User: The target is a universal stress protein from Nitrososphaerota.

Target sequence: MKQKTSPKILVAIDESEYSRRAFQYACMIALNKELPLQIVNVIEEHATVGRSILRELENSSKQILHKYQARAKLLGVASVSTVQSKGNPAEEILKIANIKNIDTVVVGSRGRYTTSKDILLGSNSYKLVHYSKCTVIVVR

Starting minibinder: QRRRSGFRFALTRTRRGYHGFLVFTDEDGVPILIAFPGARSLREIREKLESLANSSDPEMRRYAREAVREVRRLERRERRR

Backbone model:
């Protein structure tokens, strides 16, 4: 039994302003390639966070995912799914990218360029760029 | 013809193939980095770049096309070895 599903475009979003640009790029890629879009939000675990705070984070994550999913559909992306995950952002995104059928991962970055020849990446972006099995696009 | 600062395409040979990077600034002034990790061949990188050359963003199209030309040049060099 050899059933192959179409690869997806994966975009990681959070509450930062950088997510808007990353999201726009992911939608452009999904539309251009006629591929499904998957939107992921990773809730960072913290050992001291109580259950009521974690529930608030989960609810906030659901609201953000629903907002971006609705916007992707409005832009014309035909198939849009969401994933909420918990853990280290780079590790969780790599699990999805390297295990599932992902064509391209799109993320935002707060990093800055120090020179025209050098690009400084945040720790999460650095891991994705070096350890992903698929194409990675970093958007500032 | 003006040269654009910030554009760069780089390839590093790895044990299993190649690791590629494309860096540019899009039409809105947004810095973009595209990595092609774990590619097994220059052909694989070229095909991924050709797909990006169909982008609706004119700067991505332009720089992906330039990177395709560089990869083709490297492919020819490998055949002559």
């Amino acid at each position: 039994m050899k059933q192959k599903t179409s690869p997806k475009i994966l975009v990681a979003i959070d509450e930062s302003e950088y997510s808007r640009r990353a999201f726009q790029y992911a939608c452009m890629i999904a539309l251009n390639k006629e591929l499904p879009l998957q939107i992921v939000n990773v809730i960072e675990e913290h050992a001291t966070v109580g259950r009521s705070i974690l529930r608030e984070l989960e609810n906030s994550s659901k609201q953000i995912l629903h907002k971006y999913q609705a916007r992707a559909k409005l832009l014309g992306v035909a198939s849009v799914s969401t994933v909420q995950s918990k853990g280290n952002p780079a590790e969780e995104i790599l699990k999805i990218a390297n295990i599932k059928n992902i064509d391209t991962v799109v993320v935002g970055s707060r990093g800055r360029y120090t020179t025209s020849k050098d690009i400084l990446l945040g720790s999460n972006s650095y891991k994705l760029v070096h350890y992903s099995k698929c194409t990675v696009i970093v958007v500032r | 013809q003006r040269r654009r600062s910030g554009f760069r395409f780089a390839l590093t040979r790895t044990r299993r193939g190649y690791h590629g990077f494309l860096v540019f600034t899009d039409e809105d002034g947004v810095p973009i980095l595209i990595a092609f990790p774990g590619a097994r061949s220059l052909r694989e990188i070229r095909e991924k770049l050709e797909s990006l050359a169909n982008s609706s963003d004119p700067e991505m199209r332009r720089y992906a096309r330039e990177a395709v030309r560089e990869v083709r040049r490297l492919e020819r060099r490998e055949r002559r070895r």

All structures and binding outcomes here are computed predictions, not measurements.

The first variant is R8E/D26W. Binder R8 hydrogen-bonds to the backbone of target K117, and D26 to target Y25. Is this variant predicted to bind less well than the starting design, our reference?

Expert: Yes, weaker binding is predicted. E8 rests against target T115 and W26 against target Y25, but neither keeps its hydrogen bond. Those losses may explain the decline, though the two effects cannot be separated.

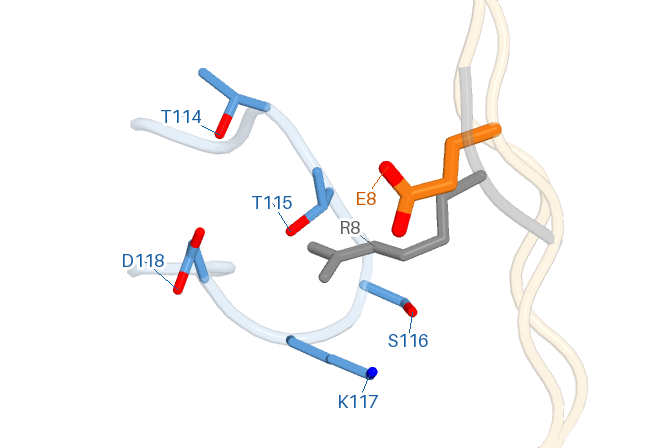
R8E, with the old side chain gray, the new one orange, and target residues including T115 and K117 blue. These views use one predicted model apiece and draw its polar contacts as dashes; a bond that most other predictions lack is treated as absent in the text.

User: Binder G38, in a loop, and L52, in the first helix, have no consistent target contact. Does G38N/L52F show enhanced predicted affinity?

Expert: Yes, it is predicted to be enhanced, and this variant becomes the reference. N38 hydrogen-bonds to the backbone of target H130 and S132, while F52 lies against target I29, T135 and I137. Either could help, the amide by pairing with exposed backbone and the ring by covering a largely nonpolar patch.

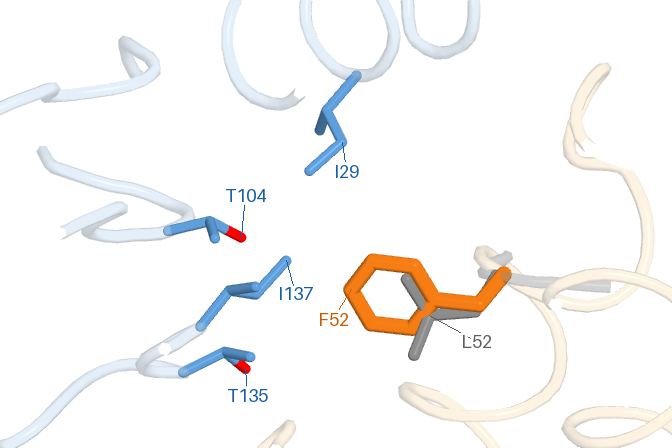
L52F with target I29, T135 and I137.

User: In the binder's third strand, L33 touches target I119 and L121 and pairs backbones with target V138, while F36 touches target T135. How does L33F/F36G stack up on predicted binding?

Expert: Far behind the reference. The binder can no longer be placed reliably, so there are no new contacts to read. A ring may crowd position 33, while glycine removes a side chain and could loosen the strand.

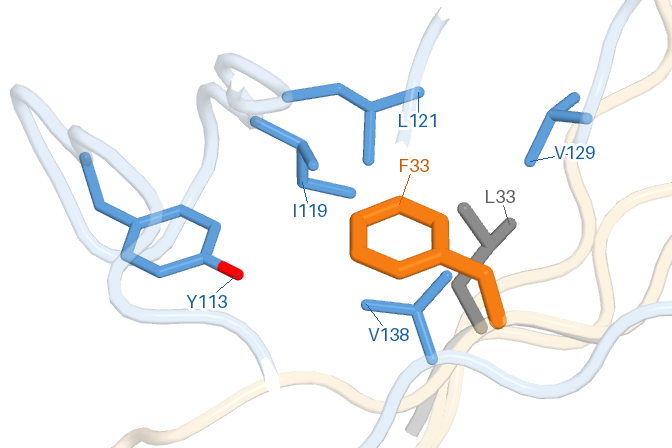
L33F with target I119, L121 and V138.

User: Binder D57 touches target M28, and M60 touches target Y25 and M28. Would D57L/M60Y be expected to bind less well than the reference?

Expert: Yes, weaker binding is expected. L57 still meets target M28, but Y60 keeps only target Y25, and binder F52 loses target I29. The bulkier tyrosine or the loss of the loop's aspartate may disturb nearby packing.

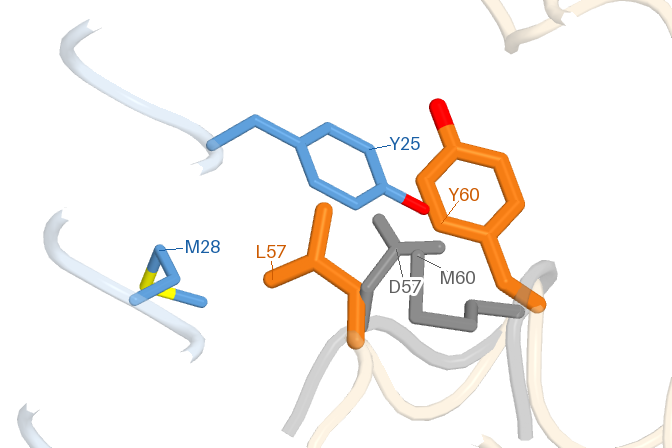
D57L/M60Y with target Y25 and M28.

User: Binder F36 contacts target T135, and P37, just past the strand, contacts target S132 and C134. Does F36W/P37A enhance modelled affinity?

Expert: No, modelled affinity is greatly diminished, and no dependable arrangement of the complex emerges. Tryptophan may be too large here, or the loop may need proline's rigidity.

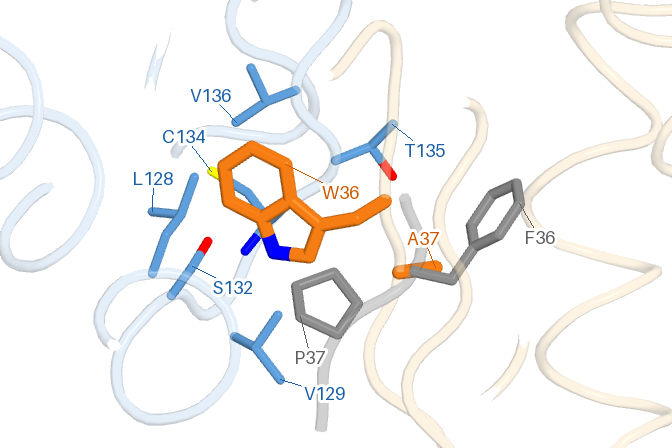
F36W/P37A with target S132, C134 and T135.

User: Binder L33 sits against target I119, L121 and V138, and I34 against target I137. Where does L33W/I34Y stand on predicted binding?

Expert: Far behind the reference, with the binder's position left uncertain. Large rings on neighboring residues could keep the strand from approaching closely enough to pair with the target's backbone.

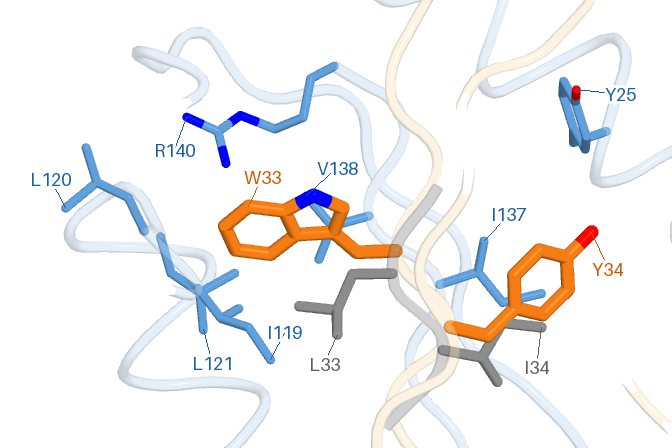
L33W/I34Y with target I119, L121, I137 and V138.

User: Binder P37 meets target S132 and C134, while S55 only grazes target M28 and N32. Would P37L/S55L be expected to bind less well than the reference?

Expert: Yes, much weaker binding is predicted, and the binder shifts on the target. L37 just brushes target T135, L55 lands on target Y25, and binder I32 now pairs backbones with target R140. This suggests that the strand slips out of register, perhaps because proline helps set its position.

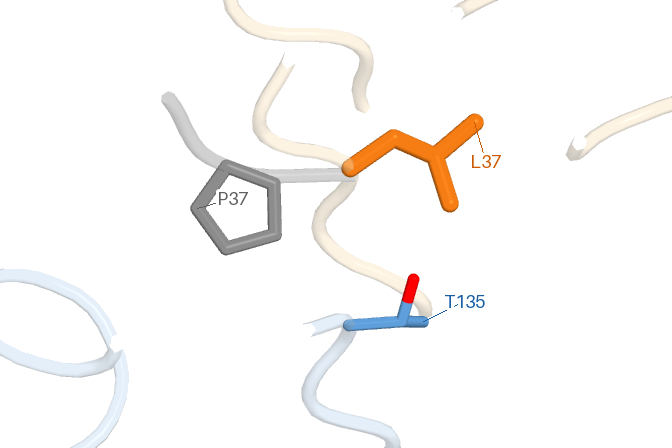
P37L with target T135, the old binder superimposed on the new pose.

User: In the reference, binder R8 forms a salt bridge with target D118, and K48 skims target K133 and T135. Does R8Y/K48N show enhanced computed affinity?

Expert: No, computed affinity is diminished. Y8 lies against target S116 without the salt bridge, N48 grazes target T135, and binder N38 loses its bond to target H130. As with R8E, arginine may suit this target loop better, though neither variant isolates it.

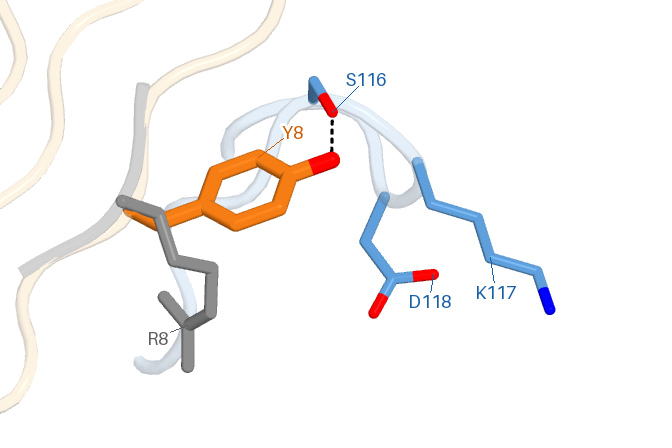
R8Y with target S116, K117 and D118.

User: Binder D26 hydrogen-bonds to target Y25, and L33 nestles among target I119, L121 and V138. How does D26E/L33Y compare on predicted binding?

Expert: It falls far behind the reference. E26 keeps the hydrogen bond and Y33 keeps the backbone pairing, but both Y33 and binder V23 lose target I119. Every aromatic tried at position 33 accompanies a large drop, suggesting that this hydrophobic site fits leucine's smaller, branched shape.

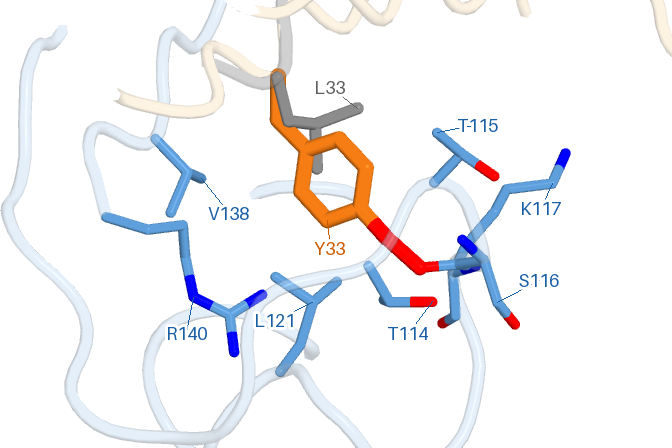
L33Y with target L121, V138 and R140.

User: Binder D57 and M60 both touch target M28, with M60 also on target Y25. Is D57M/M60K expected to bind less well?

Expert: Yes, weaker binding is expected. M57 holds on to target M28, but K60 touches only target Y25. Binder F52 also loses target I29 and T135. A charge at position 60 may sit poorly beside this mostly nonpolar helix face.

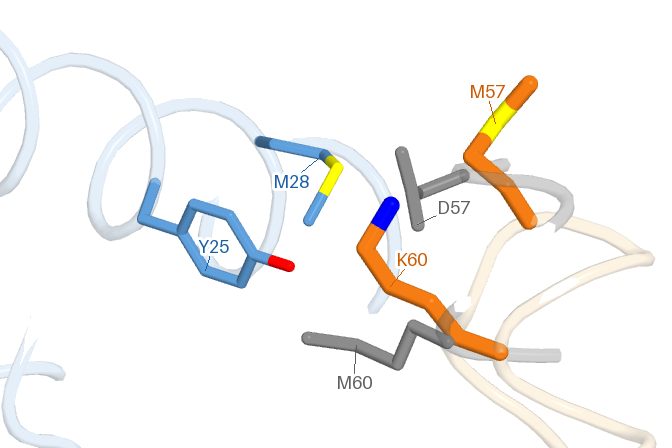
D57M/M60K with target Y25 and M28.

User: Binder A35 touches target V129 and pairs backbones with target V136, while K48 lightly contacts target K133 and T135. Is predicted affinity enhanced in A35L/K48T?

Expert: No, it is predicted to fall sharply. L35 keeps alanine's contacts and T48 brushes target K33, but binder F21 loses target V129 and P37 loses target S132. Leucine may wedge its neighbors away from the target, although K48T could contribute.

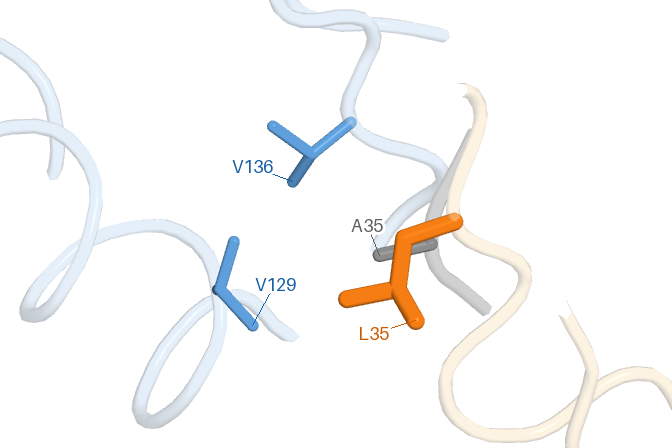
A35L with target V129 and V136.

User: Binder V30 rests on target R21, and M60 on target Y25 and M28. How does V30I/M60L stack up on modelled binding?

Expert: Ahead, so it becomes the reference, with G38N/L52F retained. I30 still meets target R21, while L60 only skims target Y25, M28 and I29. Binder F52 gains target K33, and S56 gains a backbone hydrogen bond with target N32. These conservative hydrophobic substitutions may let the binder settle against the target helix, but their own contacts do not explain the gain.

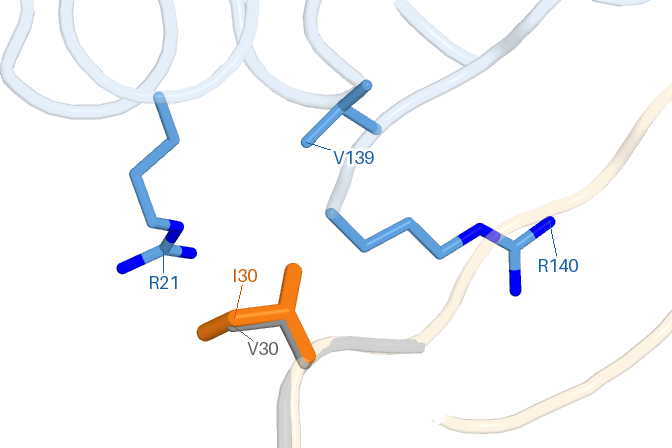
V30I with target R21, V139 and R140.

User: Binder R15 lies in a loop with no lasting target contact, and I34 touches target I137. Would R15P/I34V be expected to bind less well than the reference?

Expert: No, comparable binding is predicted, and the reference stays. P15 likewise makes no regular contact, and V34 still meets target I137. Valine is also nonpolar, beta-branched and well suited to strands, which probably lets it stand in.

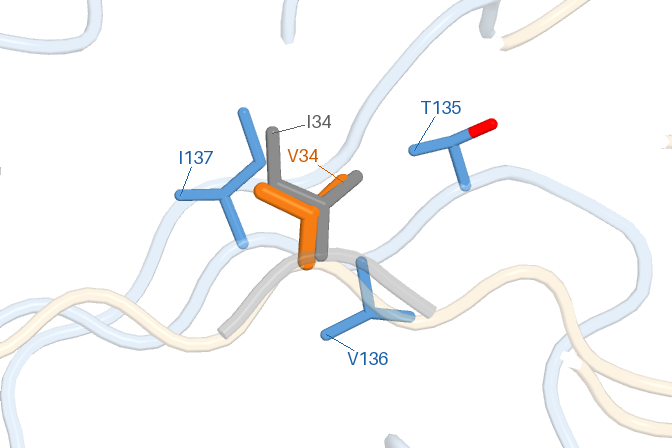
I34V with target T135, V136 and I137.

User: Binder I34 lies on target I137, and S56 hydrogen-bonds to target N32. Does I34Y/S56Y improve predicted affinity?

Expert: No, predicted affinity is greatly diminished. Y34 keeps target I137 and hydrogen-bonds to target Y25, but binder F52 loses target T135 and I137. Y56 touches target N32 without serine's hydrogen bonds. The ring at 34 may compete with F52 for space, and the lost bonds may add to the cost.

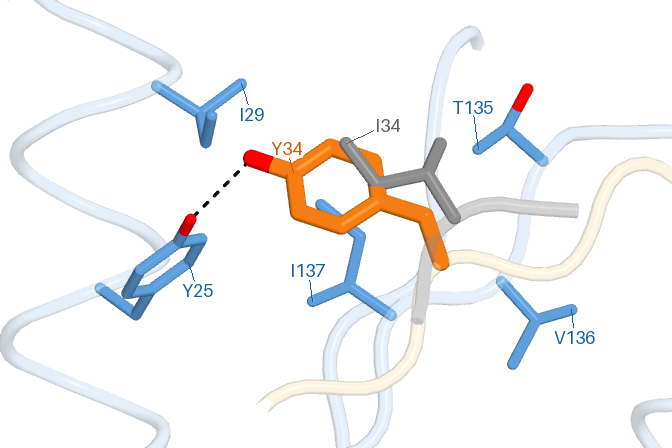
I34Y with target Y25, T135 and I137.

User: Binder D26 now only grazes target Y25, while I34 contacts target I137. How does D26G/I34T fare on computed binding?

Expert: It is far behind the reference. G26 has no stable target contact and T34 still touches target I137, so the contacts hardly explain so large a drop. Threonine may bring a hydroxyl into a nonpolar spot, or glycine may destabilize the binder's second strand.

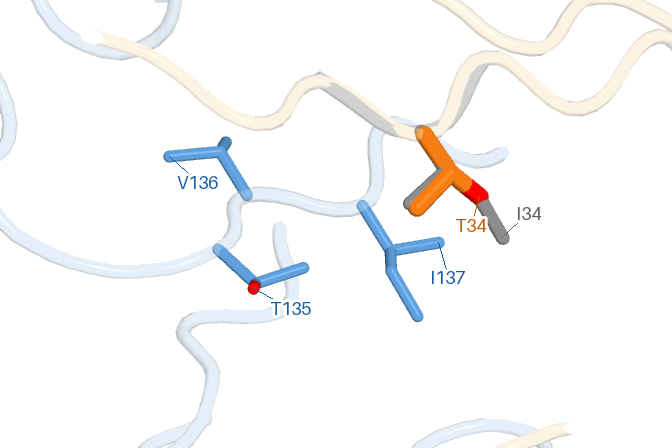
I34T with target T135, V136 and I137.

User: Binder F24 brushes target Y25, and P37 sits against target S132 and C134. Would F24W/P37A be expected to bind less well?

Expert: Yes, far weaker binding is expected, and the binder finds no reliable placement. Tryptophan may contribute, but every variant replacing P37 drops steeply, which points to a role for proline in shaping the strand's exit.

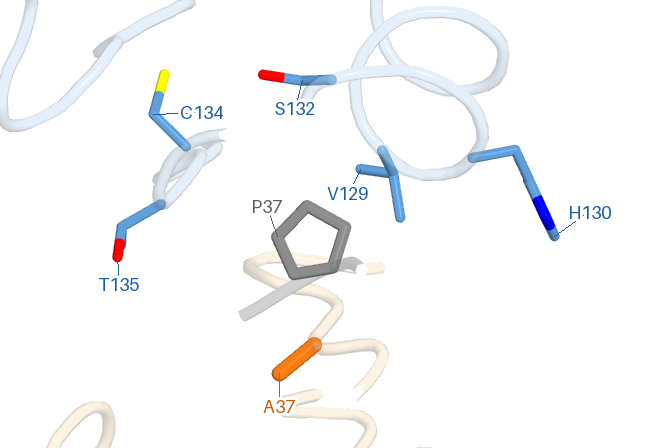
P37A with target S132, C134 and T135.

User: Binder A35 touches target V129 and pairs with the backbone of target V136, while S56 hydrogen-bonds to target N32. Does A35M/S56D show enhanced predicted affinity?

Expert: No, it is predicted to be diminished. M35 adds packing against target V136, but binder F21 loses target V129, as it does with A35L. D56 touches target N32 without hydrogen bonding. Crowding at 35 and the lost bonds at 56 are both plausible causes.

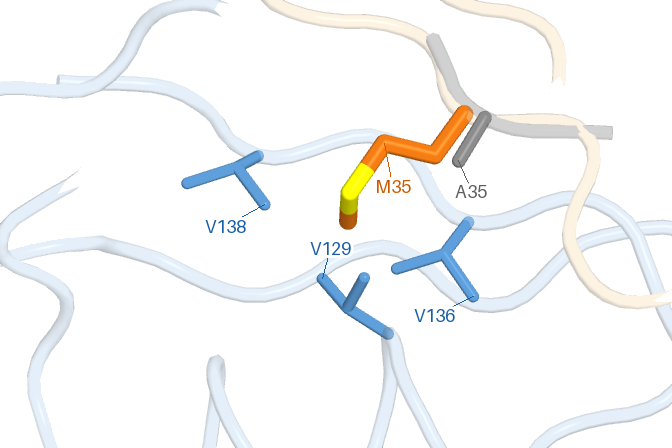
A35M with target V129, V136 and V138.

User: Which design is best overall, and what does this target want from a binder?

Expert: The best is V30I/G38N/L52F/M60L, with a confidently modelled interface and far better predicted binding than the start.

Final sequence: QRRRSGFRFALTRTRRGYHGFLVFTDEDGIPILIAFPNARSLREIREKLESFANSSDPELRRYAREAVREVRRLERRERRR

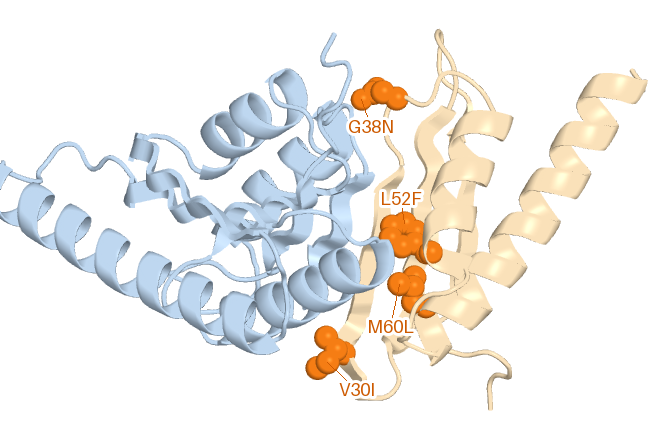
The final complex, with the target pale blue, the binder pale orange, and the side chains of V30I/G38N/L52F/M60L as orange spheres.

The predictions favor a binder strand that pairs with the target's last strand, joining the backbones of binder P31, L33 and A35 to target R140, V138 and V136. Since substitutions come in pairs, individual preferences are inferred. The strand seems to need leucine at 33, isoleucine or valine at 34, and a small alanine at 35 that leaves room for F21 on target V129, with proline at 37 just beyond.

Around that strand, the predictions favor asparagine at 38 for the backbone of target H130 and S132, phenylalanine at 52 over target I29, T135 and I137, and serine at 56 for target N32. They also lean toward aliphatic residues at 30 and 60 and arginine at 8. They disfavor aromatics at 33 or 34, extra bulk at 35, new glycines in the strands, and replacing P37.